# Editing a minibinder against ThiS

The target is the thiamine biosynthesis protein ThiS from Sphaerotilaceae.

Target sequence: MSEFTLNGQPQPLTPGLTVAALLAAHGRAPESVATALNGVFLPRAQREAACIQPGDAVTLIQPITGG

Starting binder: SEEEEEEELDEKLEKYFKYMKILANILRYLAKRTEDKKIREKFRRLAKVLGDLMDEVEKAPRVTKSLMRKVIRIINEALEFILENQ

Co-folded model of the target and the binder:
């Protein structure tokens, strides 16, 4: 079975999963995060077309709260 | 314990260092594509601030809470501007 990583954590990959769908599944508003795919900036507008492939690394960056 | 706190700071700092690298790349990407001169220059300035901070982190003899607070503050400042303009 295929996997990718989300912020370094292994995730099972469902065929056809996009970065936009991944954010929605995690309850993240599109405007609330910055994303990178394999270390490269993925602009918000390109997330729906960005199909995650086996072995991809997705990074979500949100404001860091508290300490 | 102090040893436990230092290990937690080290682990967090490694994570945040990766964020700084990604954020600096995002800022440079956006600067190249932004027509508004003031916004473009702020993207460039924040990218430079992050680069200088990454150098400071690499040169620090140890991770301190003060350095960690500075890293978090700058990450959040850069990210909030990115989110407003991405």
């Amino acid at each position: 079975m295929s996997e990718f990583t989300l912020n370094g954590q292994p995730q099972p990959l469902t065929p056809g999963l996009t970065v936009a769908a991944l954010l929605a599944a995690h309850g993240r508003a599109p405007e609330s995060v910055a994303t990178a795919l394999n270390g490269v900036f993925l602009p918000r507008a390109q997330r729906e077309a960005a199909c995650i492939q086996p072995g991809d690394a997705v990074t979500l960056i949100q404001p860091i709260t508290g300490g | 314990s102090e040893e436990e706190e230092e290990e937690e700071l080290d682990e967090k700092l490694e994570k945040y260092f990766k964020y700084m690298k990604i954020l600096a790349n995002i800022l440079r990407y956006l600067a190249k594509r932004t027509e508004d001169k003031k916004i473009r220059e702020k993207f460039r300035r924040l990218a430079k601030v992050l680069g200088d901070l990454m150098d400071e982190v690499e040169k620090a003899p140890r991770v301190t809470k003060s350095l960690m607070r500075k890293v978090i503050r700058i990450i959040n400042e850069a990210l909030e501007f990115i989110l407003e303009n991405q």

Nothing here was tested in the lab: every structure and every effect on binding is a model's prediction.

## Y19->Q, N76->S, L79->V and L83->Q

The first candidate changed four binder residues. Y19 lay against the target's I61, N76 against its P63 and I64, L79 along its I61 to P63, and L83 across its S32 to A34. Grafting these edits onto the starting design greatly loosened its predicted grip, so the start remained the current lead.

S76 kept a hydrogen bond to the target's I64 backbone but lost the packing, and Q83 only grazed the target. Smaller or more polar side chains probably buried less surface, though no single edit could be blamed.

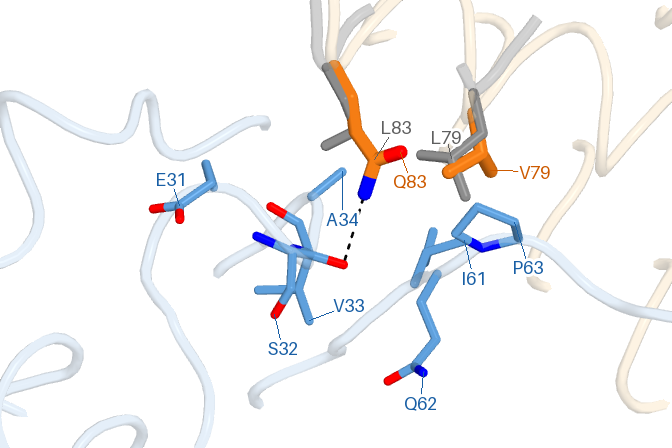
L83->Q and L79->V near target residues E31 to A34 and I61 to P63, with old side chains in gray, new ones in orange and the target's residues in blue. Only one of the repeated predictions is pictured each time, with dashes for its possible hydrogen bonds; the description keeps to bonds found in a majority of the models.

## Y16->F, Y19->W, N76->R and L83->F

The binder's Y16 and N76 both touched the target's I64, while Y19 met its I61 and L83 its S32 to A34. With these four edits, predicted binding was badly compromised, and the candidate was dropped.

W19 reached the target's I64, but F16 and R76 hardly met it, and the hydrogen bond from position 76 vanished. The binder's L30 and L79 also lost contacts, suggesting that the added bulk disturbed the fit.

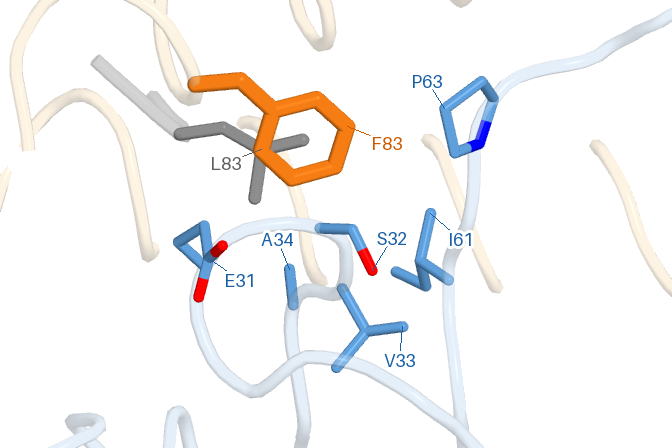
L83->F beside target residues S32, V33, A34 and P63.

## Y19->I, I26->M, R28->E and I72->R

The binder's Y19, I26 and I72 rested on the target's I61, F41 and I64 respectively, while R28 had no lasting partner. Computationally, this candidate bound less well than the current lead and was set aside.

The packing partners were retained, and M26 added the target's A34 and T35, so the contacts did not explain the loss. Placing charged R72 against a hydrophobic side chain was one possible cost.

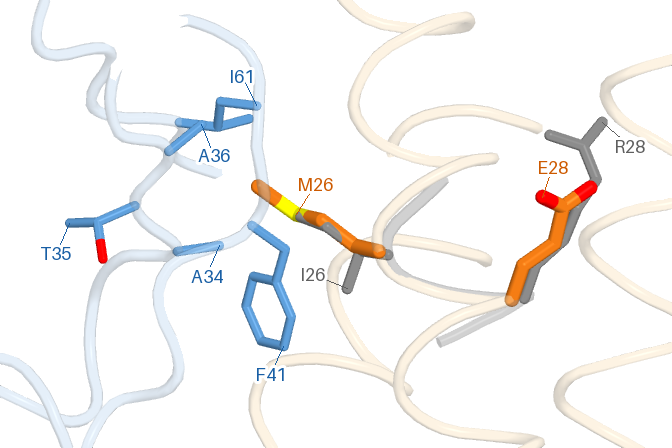
I26->M and R28->E, with target residues A34, T35, A36 and F41.

## I26->V

I26, on the binder's first helix, leaned on the target's F41. The predicted effect of shortening it to valine was detrimental, and isoleucine stayed.

V26 still touched the ring, but with one carbon fewer it probably filled the space less completely.

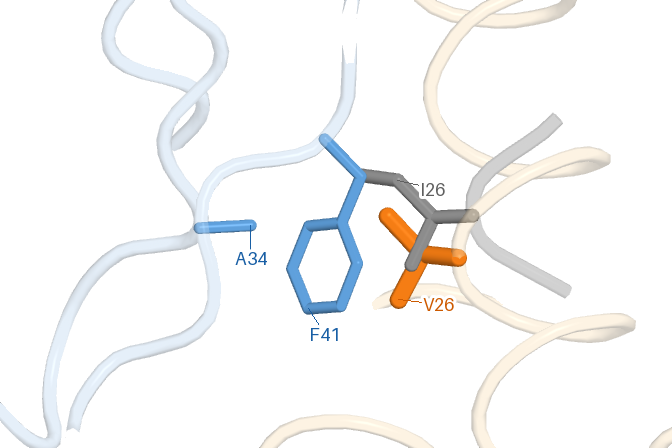
I26->V next to the target's A34 and F41.

## L79->R

L79, on the binder's third helix, covered the target's I61, Q62 and P63. When arginine was introduced, modelled binding weakened sharply, and the edit was discarded.

R79 traded the target's P63 for I64, while the binder's Y16 and I72 both lost hold of I64. A long, charged side chain in this largely nonpolar patch seemed to unsettle the surrounding packing.

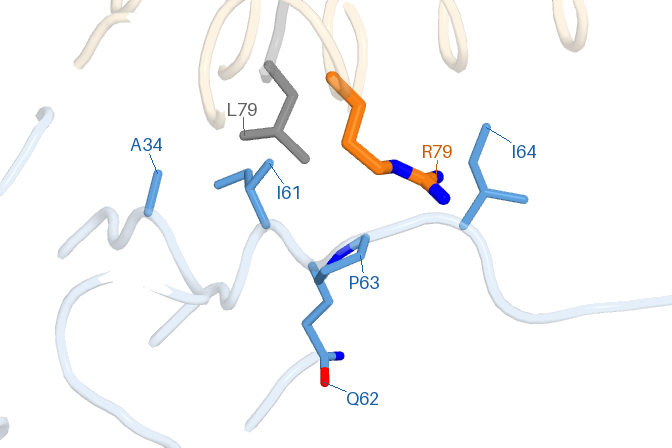
L79->R among target residues A34 and I61 to I64.

## Y16->D

The binder's Y16 sat against the target's I64. Swapping in aspartate left the predicted grip far looser, so the current lead stood.

D16 scarcely reached its partner. A short, charged side chain was probably a poor replacement for a broad ring covering an isoleucine.

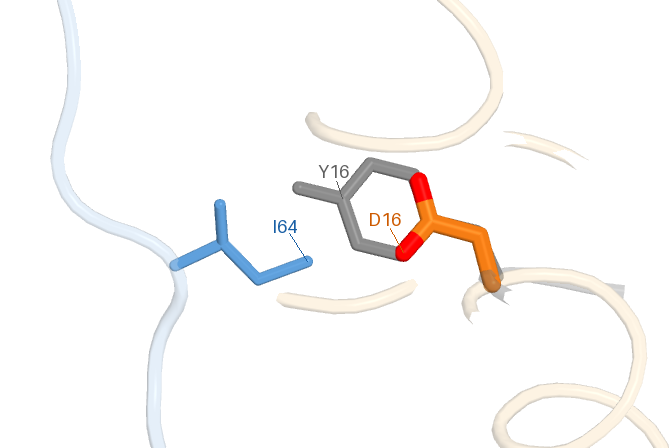
Y16->D beside the target's I64.

## Y16->R, L23->M, I26->K and L79->V

The binder's Y16 touched the target's I64, L23 its I61, I26 its F41, and L79 its I61 to P63. With all four replaced, predicted binding was severely compromised, and none of the edits was kept.

The model could not place this binder reliably, so no new contacts could be read. Two positive charges on a hydrophobic face were a plausible cause.

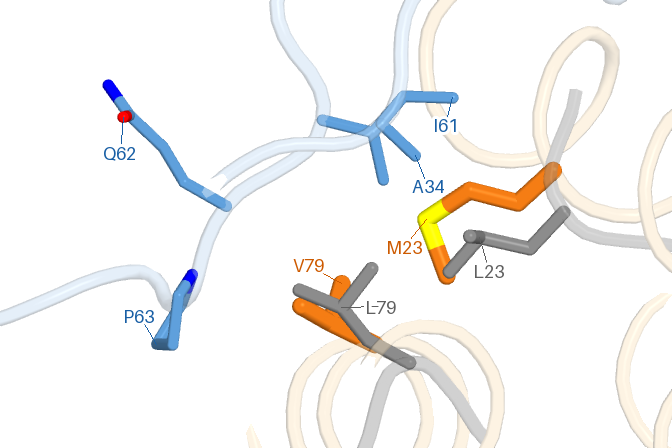
L79->V and L23->M, with target residues A34 and I61 to P63.

## Y19->S, I22->S, Y29->H and N76->G

The binder's Y19 and I22 shared the target's I61, and I22 also met its T59. Y29 lay on the target's F41 and P43, and N76 on its P63 and I64. Computationally, this candidate bound far worse than the current lead and went no further.

Again the pose was too uncertain to interpret. Every replacement was smaller, which probably stripped away too much packing surface.

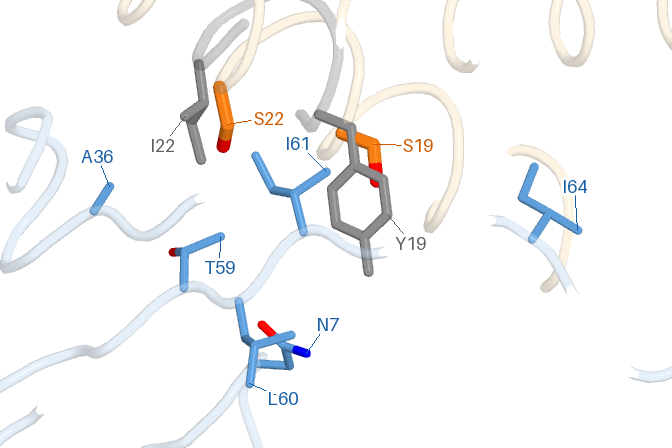
I22->S and Y19->S, with target residues including A36, T59, I61 and I64.

## I22->R

The binder's I22 rested on T59 and I61 in a strand of the target. Arginine here had a detrimental effect on predicted binding and was rejected.

R22 kept both partners and the binder's Y19 gained contacts, but its L23 came away from the target's I61. This patch probably suited a compact hydrophobic residue better than a charged one.

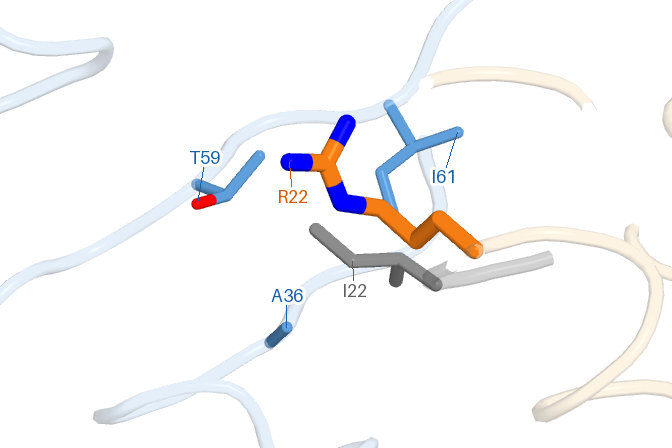
I22->R near the target's A36, T59 and I61.

## Y19->I, I26->M, F81->G and Q86->D

The binder's Y19 met the target's I61 and I26 its F41, while F81 had no consistent partner. Q86, the binder's terminal residue, hydrogen-bonded to the target's V33 backbone. Once these edits were introduced, predicted binding stayed about the same, and the current lead was retained.

M26 spread onto the target's A34 to A36. D86 met the target's F41, P43 and R44, hydrogen-bonding with R44 and forming a salt bridge with R47. Any gains may have been offset by the smaller residue at 19 or by a helix-weakening glycine at 81.

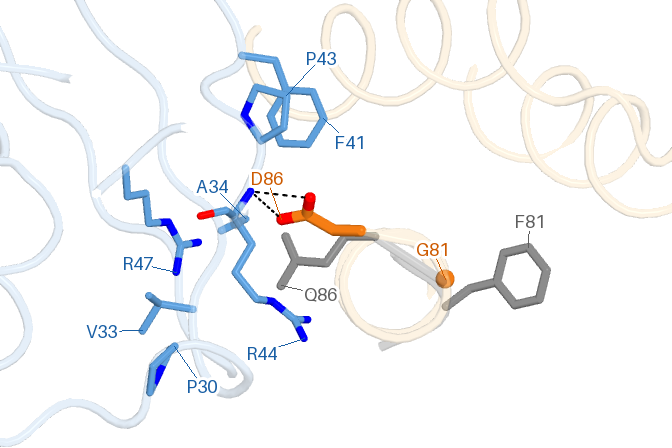
Q86->D and F81->G, with target residues including V33, F41, P43, R44 and R47.

## Q86->D

This candidate changed only the binder's Q86, the partner of the target's V33 backbone. Grafting in aspartate improved the predicted grip, and this design became the current lead.

D86 lay against the target's F41 and R44 and hydrogen-bonded to the R44 backbone, while the backbone of the binder's L83 also bonded to R44. An acidic end probably suited this arginine-bearing region, even without a steady salt bridge. The result also suggested that the previous candidate's other three edits had together carried a cost.

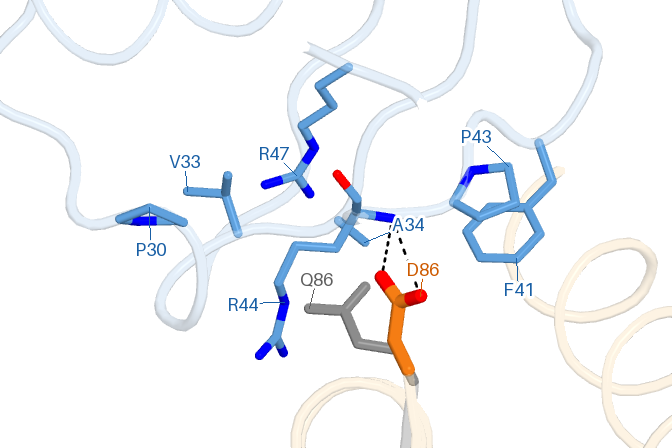
Q86->D near target residues V33, F41, P43, R44 and R47.

## E2->A

E2, near the start of the binder's first helix, had no regular contact with the target. Changing it to alanine left predicted binding essentially untouched, and the edit was not adopted.

A2 was equally uninvolved, as expected away from the interface.

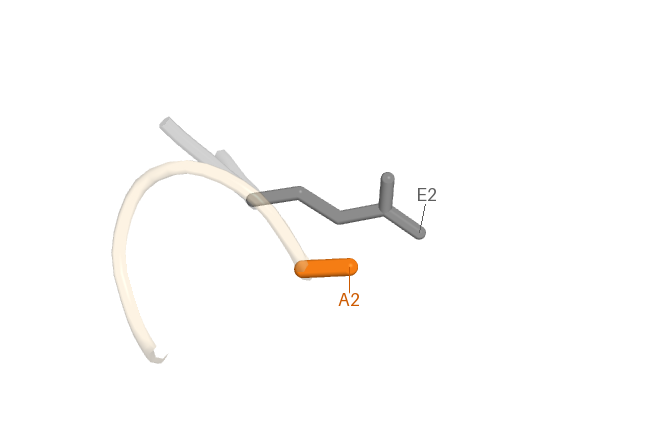
E2->A, with no target residue close enough to be drawn.

## L79->M

The binder's L79 still covered the target's I61 to P63. Computationally, the methionine version bound less well than the current lead, so leucine stayed.

M79 added the target's A34, but the binder's I22 lost the target's A36. A flexible, unbranched chain may have fitted less snugly despite reaching more neighbors.

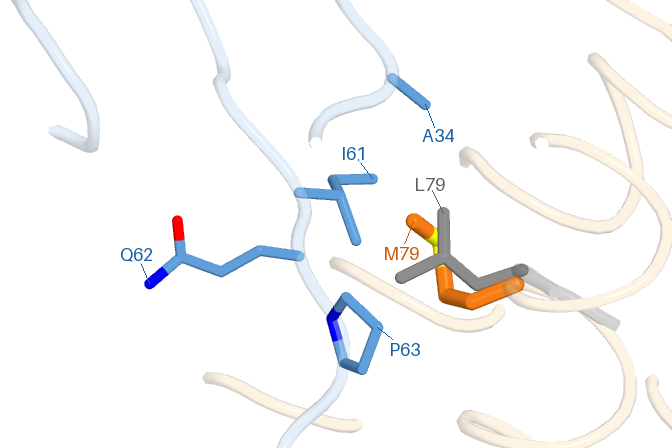
L79->M against target residues A34 and I61 to P63.

## I22->F, R69->H, L83->M and D86->Y

The binder's I22 touched the target's A36, T59 and I61, and R69 brushed its G67. L83 covered the target's S32 to A34, and D86 engaged its F41 and R44. The predicted effect of these four edits was strongly detrimental, and the current lead stood.

F22 lost the target's T59, Y86 gave up the acidic side chain beside its R44, and the binder's Y29 came off the target's F41 and P43. The two new rings may have shifted the binder, though neither was tested alone.

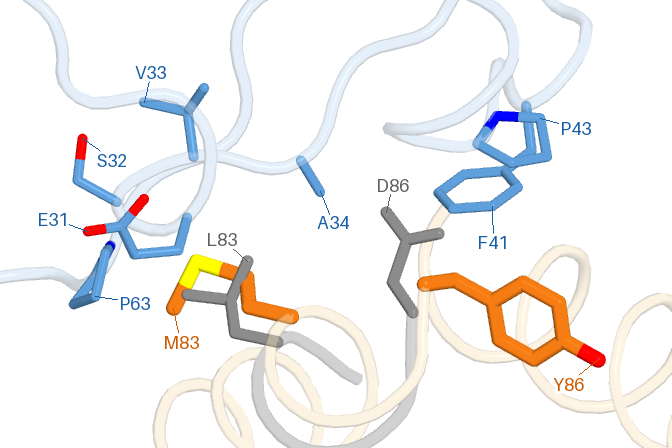
L83->M and D86->Y near target residues S32 to A34, F41, P43 and P63.

## I22->L, I26->M, F81->M and I82->V

The binder's I22 lay on the target's A36, T59 and I61, and I26 on its F41. Neither F81 nor I82 regularly touched the target. With these edits introduced, modelled binding improved, and all four were carried into the current lead.

L22 added the target's G39, M26 added its A34, and V82 lightly brushed its A34 and F41. The binder's Y19 also reached the target's I64, and D86 its P43. Reshaping hydrophobic side chains probably tightened the fit, but the credit belonged to the group.

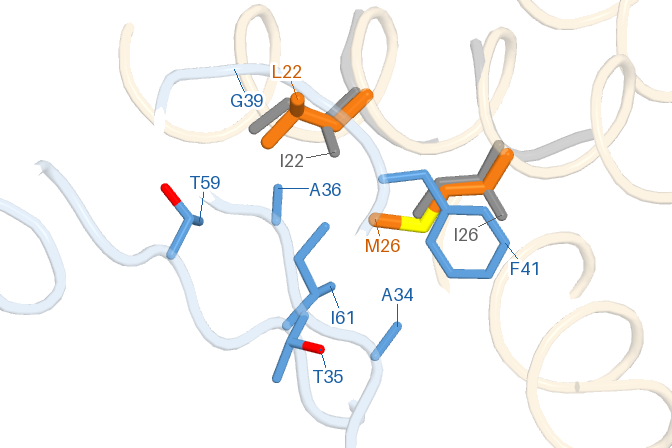
I22->L and I26->M, with target residues including A34, A36, G39, F41, T59 and I61.

## Y19->W, L23->V, L79->I and D86->E

The binder's Y19, L23 and L79 converged on the target's I61, while D86 met its F41, P43 and R44. Grafting on these edits left the predicted grip about unchanged, so they were not carried forward.

E86 formed salt bridges with the target's R44 and R47, but the binder's I75 lost the target's I64. Each edit preserved its position's general chemistry, which may explain the tolerance, although gains and losses could have cancelled.

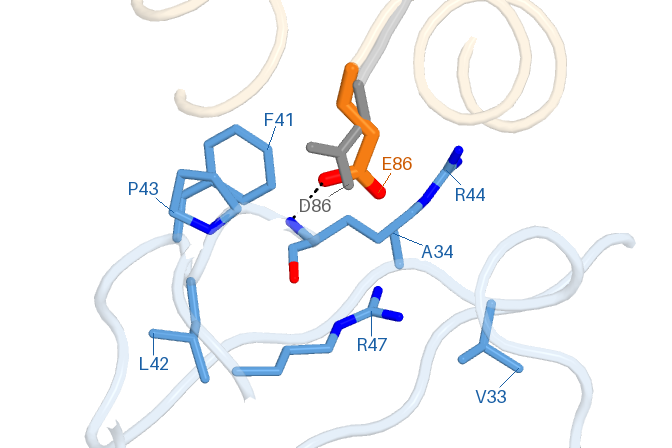
D86->E near target residues F41, P43, R44 and R47.

## V82->S

The binder's V82 made only glancing contact with the target's A34 and F41. With serine in its place, predicted binding was heavily compromised, and valine stayed.

S82 no longer reached the target, and the binder's D86 lost the target's F41. That seemed little for so large a drop, so a hydrophobic residue here may also support the binder's own packing.

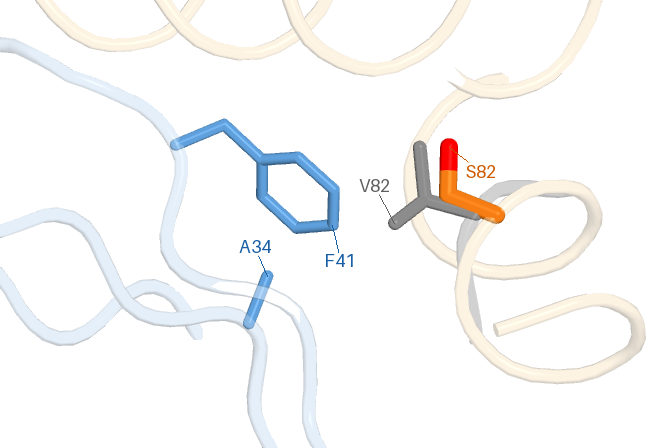
V82->S beside the target's A34 and F41.

## Y16->F, L23->I, L79->F and L83->M

The binder's Y16 touched the target's I64, L23 its I61, L79 its I61 to P63, and L83 its S32 to A34. Computationally, this candidate bound far worse than the current lead and was dropped.

Most contacts survived, and F79 added the target's V33 and A34, so the contacts gave no clear explanation. Crowding by the ring at 79 was one possibility.

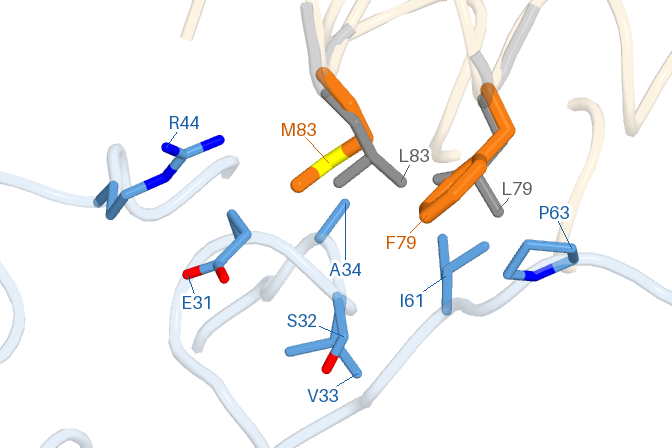
L83->M and L79->F among target residues E31 to A34, R44, I61 and P63.

## E80->A

E80, on the binder's third helix, had no stable partner on the target. The predicted effect of alanine was neutral, and the current lead was kept.

A80 made no lasting contact either, so this side chain probably contributed little.

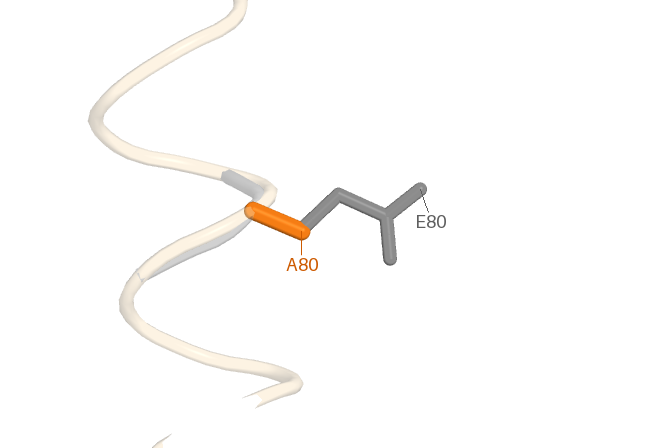
E80->A, with no target residue near enough to appear.

## What ThiS wants from a binder

The best design carried I22->L, I26->M, F81->M, I82->V and Q86->D. It was predicted to bind better than the start, with a confidently modelled interface.

Final binder: SEEEEEEELDEKLEKYFKYMKLLANMLRYLAKRTEDKKIREKFRRLAKVLGDLMDEVEKAPRVTKSLMRKVIRIINEALEMVLEND

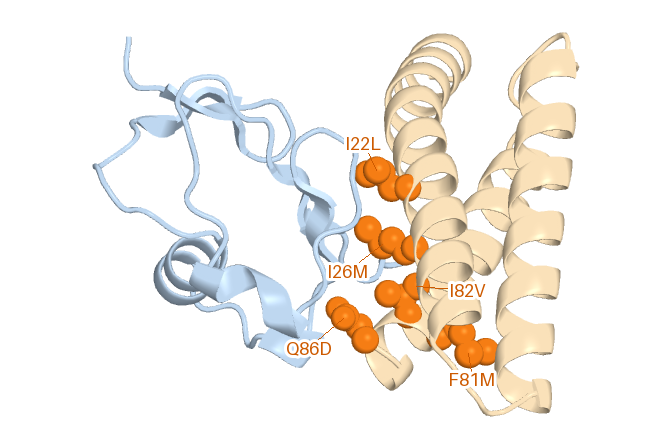
The whole final complex, with the target in pale blue, the binder in pale orange and side chains that differ from the start as orange spheres.

The predictions favor a closely fitted hydrophobic face built from the binder's first and third helices. Y16, Y19, I72 and I75 cover the target's I64, with N76 hydrogen-bonding to its backbone. Y19, L22, L23 and L79 surround the target's I61. M26, Y29 and L30 cover its F41, and L83 lies across its S32 to A34.

Single edits give the firmest guidance. The predictions favor leucine over methionine or arginine at binder position 79, tyrosine over aspartate at 16, an aliphatic residue at 22, a hydrophobic side chain larger than valine at 26, and a hydrophobic residue at 82. At 86, they favor an acidic residue facing the target's R44.

They disfavor charges within the hydrophobic face and shrinking several of its side chains at once. Extra contacts alone do not ensure better predicted binding, and trimming the uninvolved glutamates at binder positions 2 and 80 offers no predicted gain.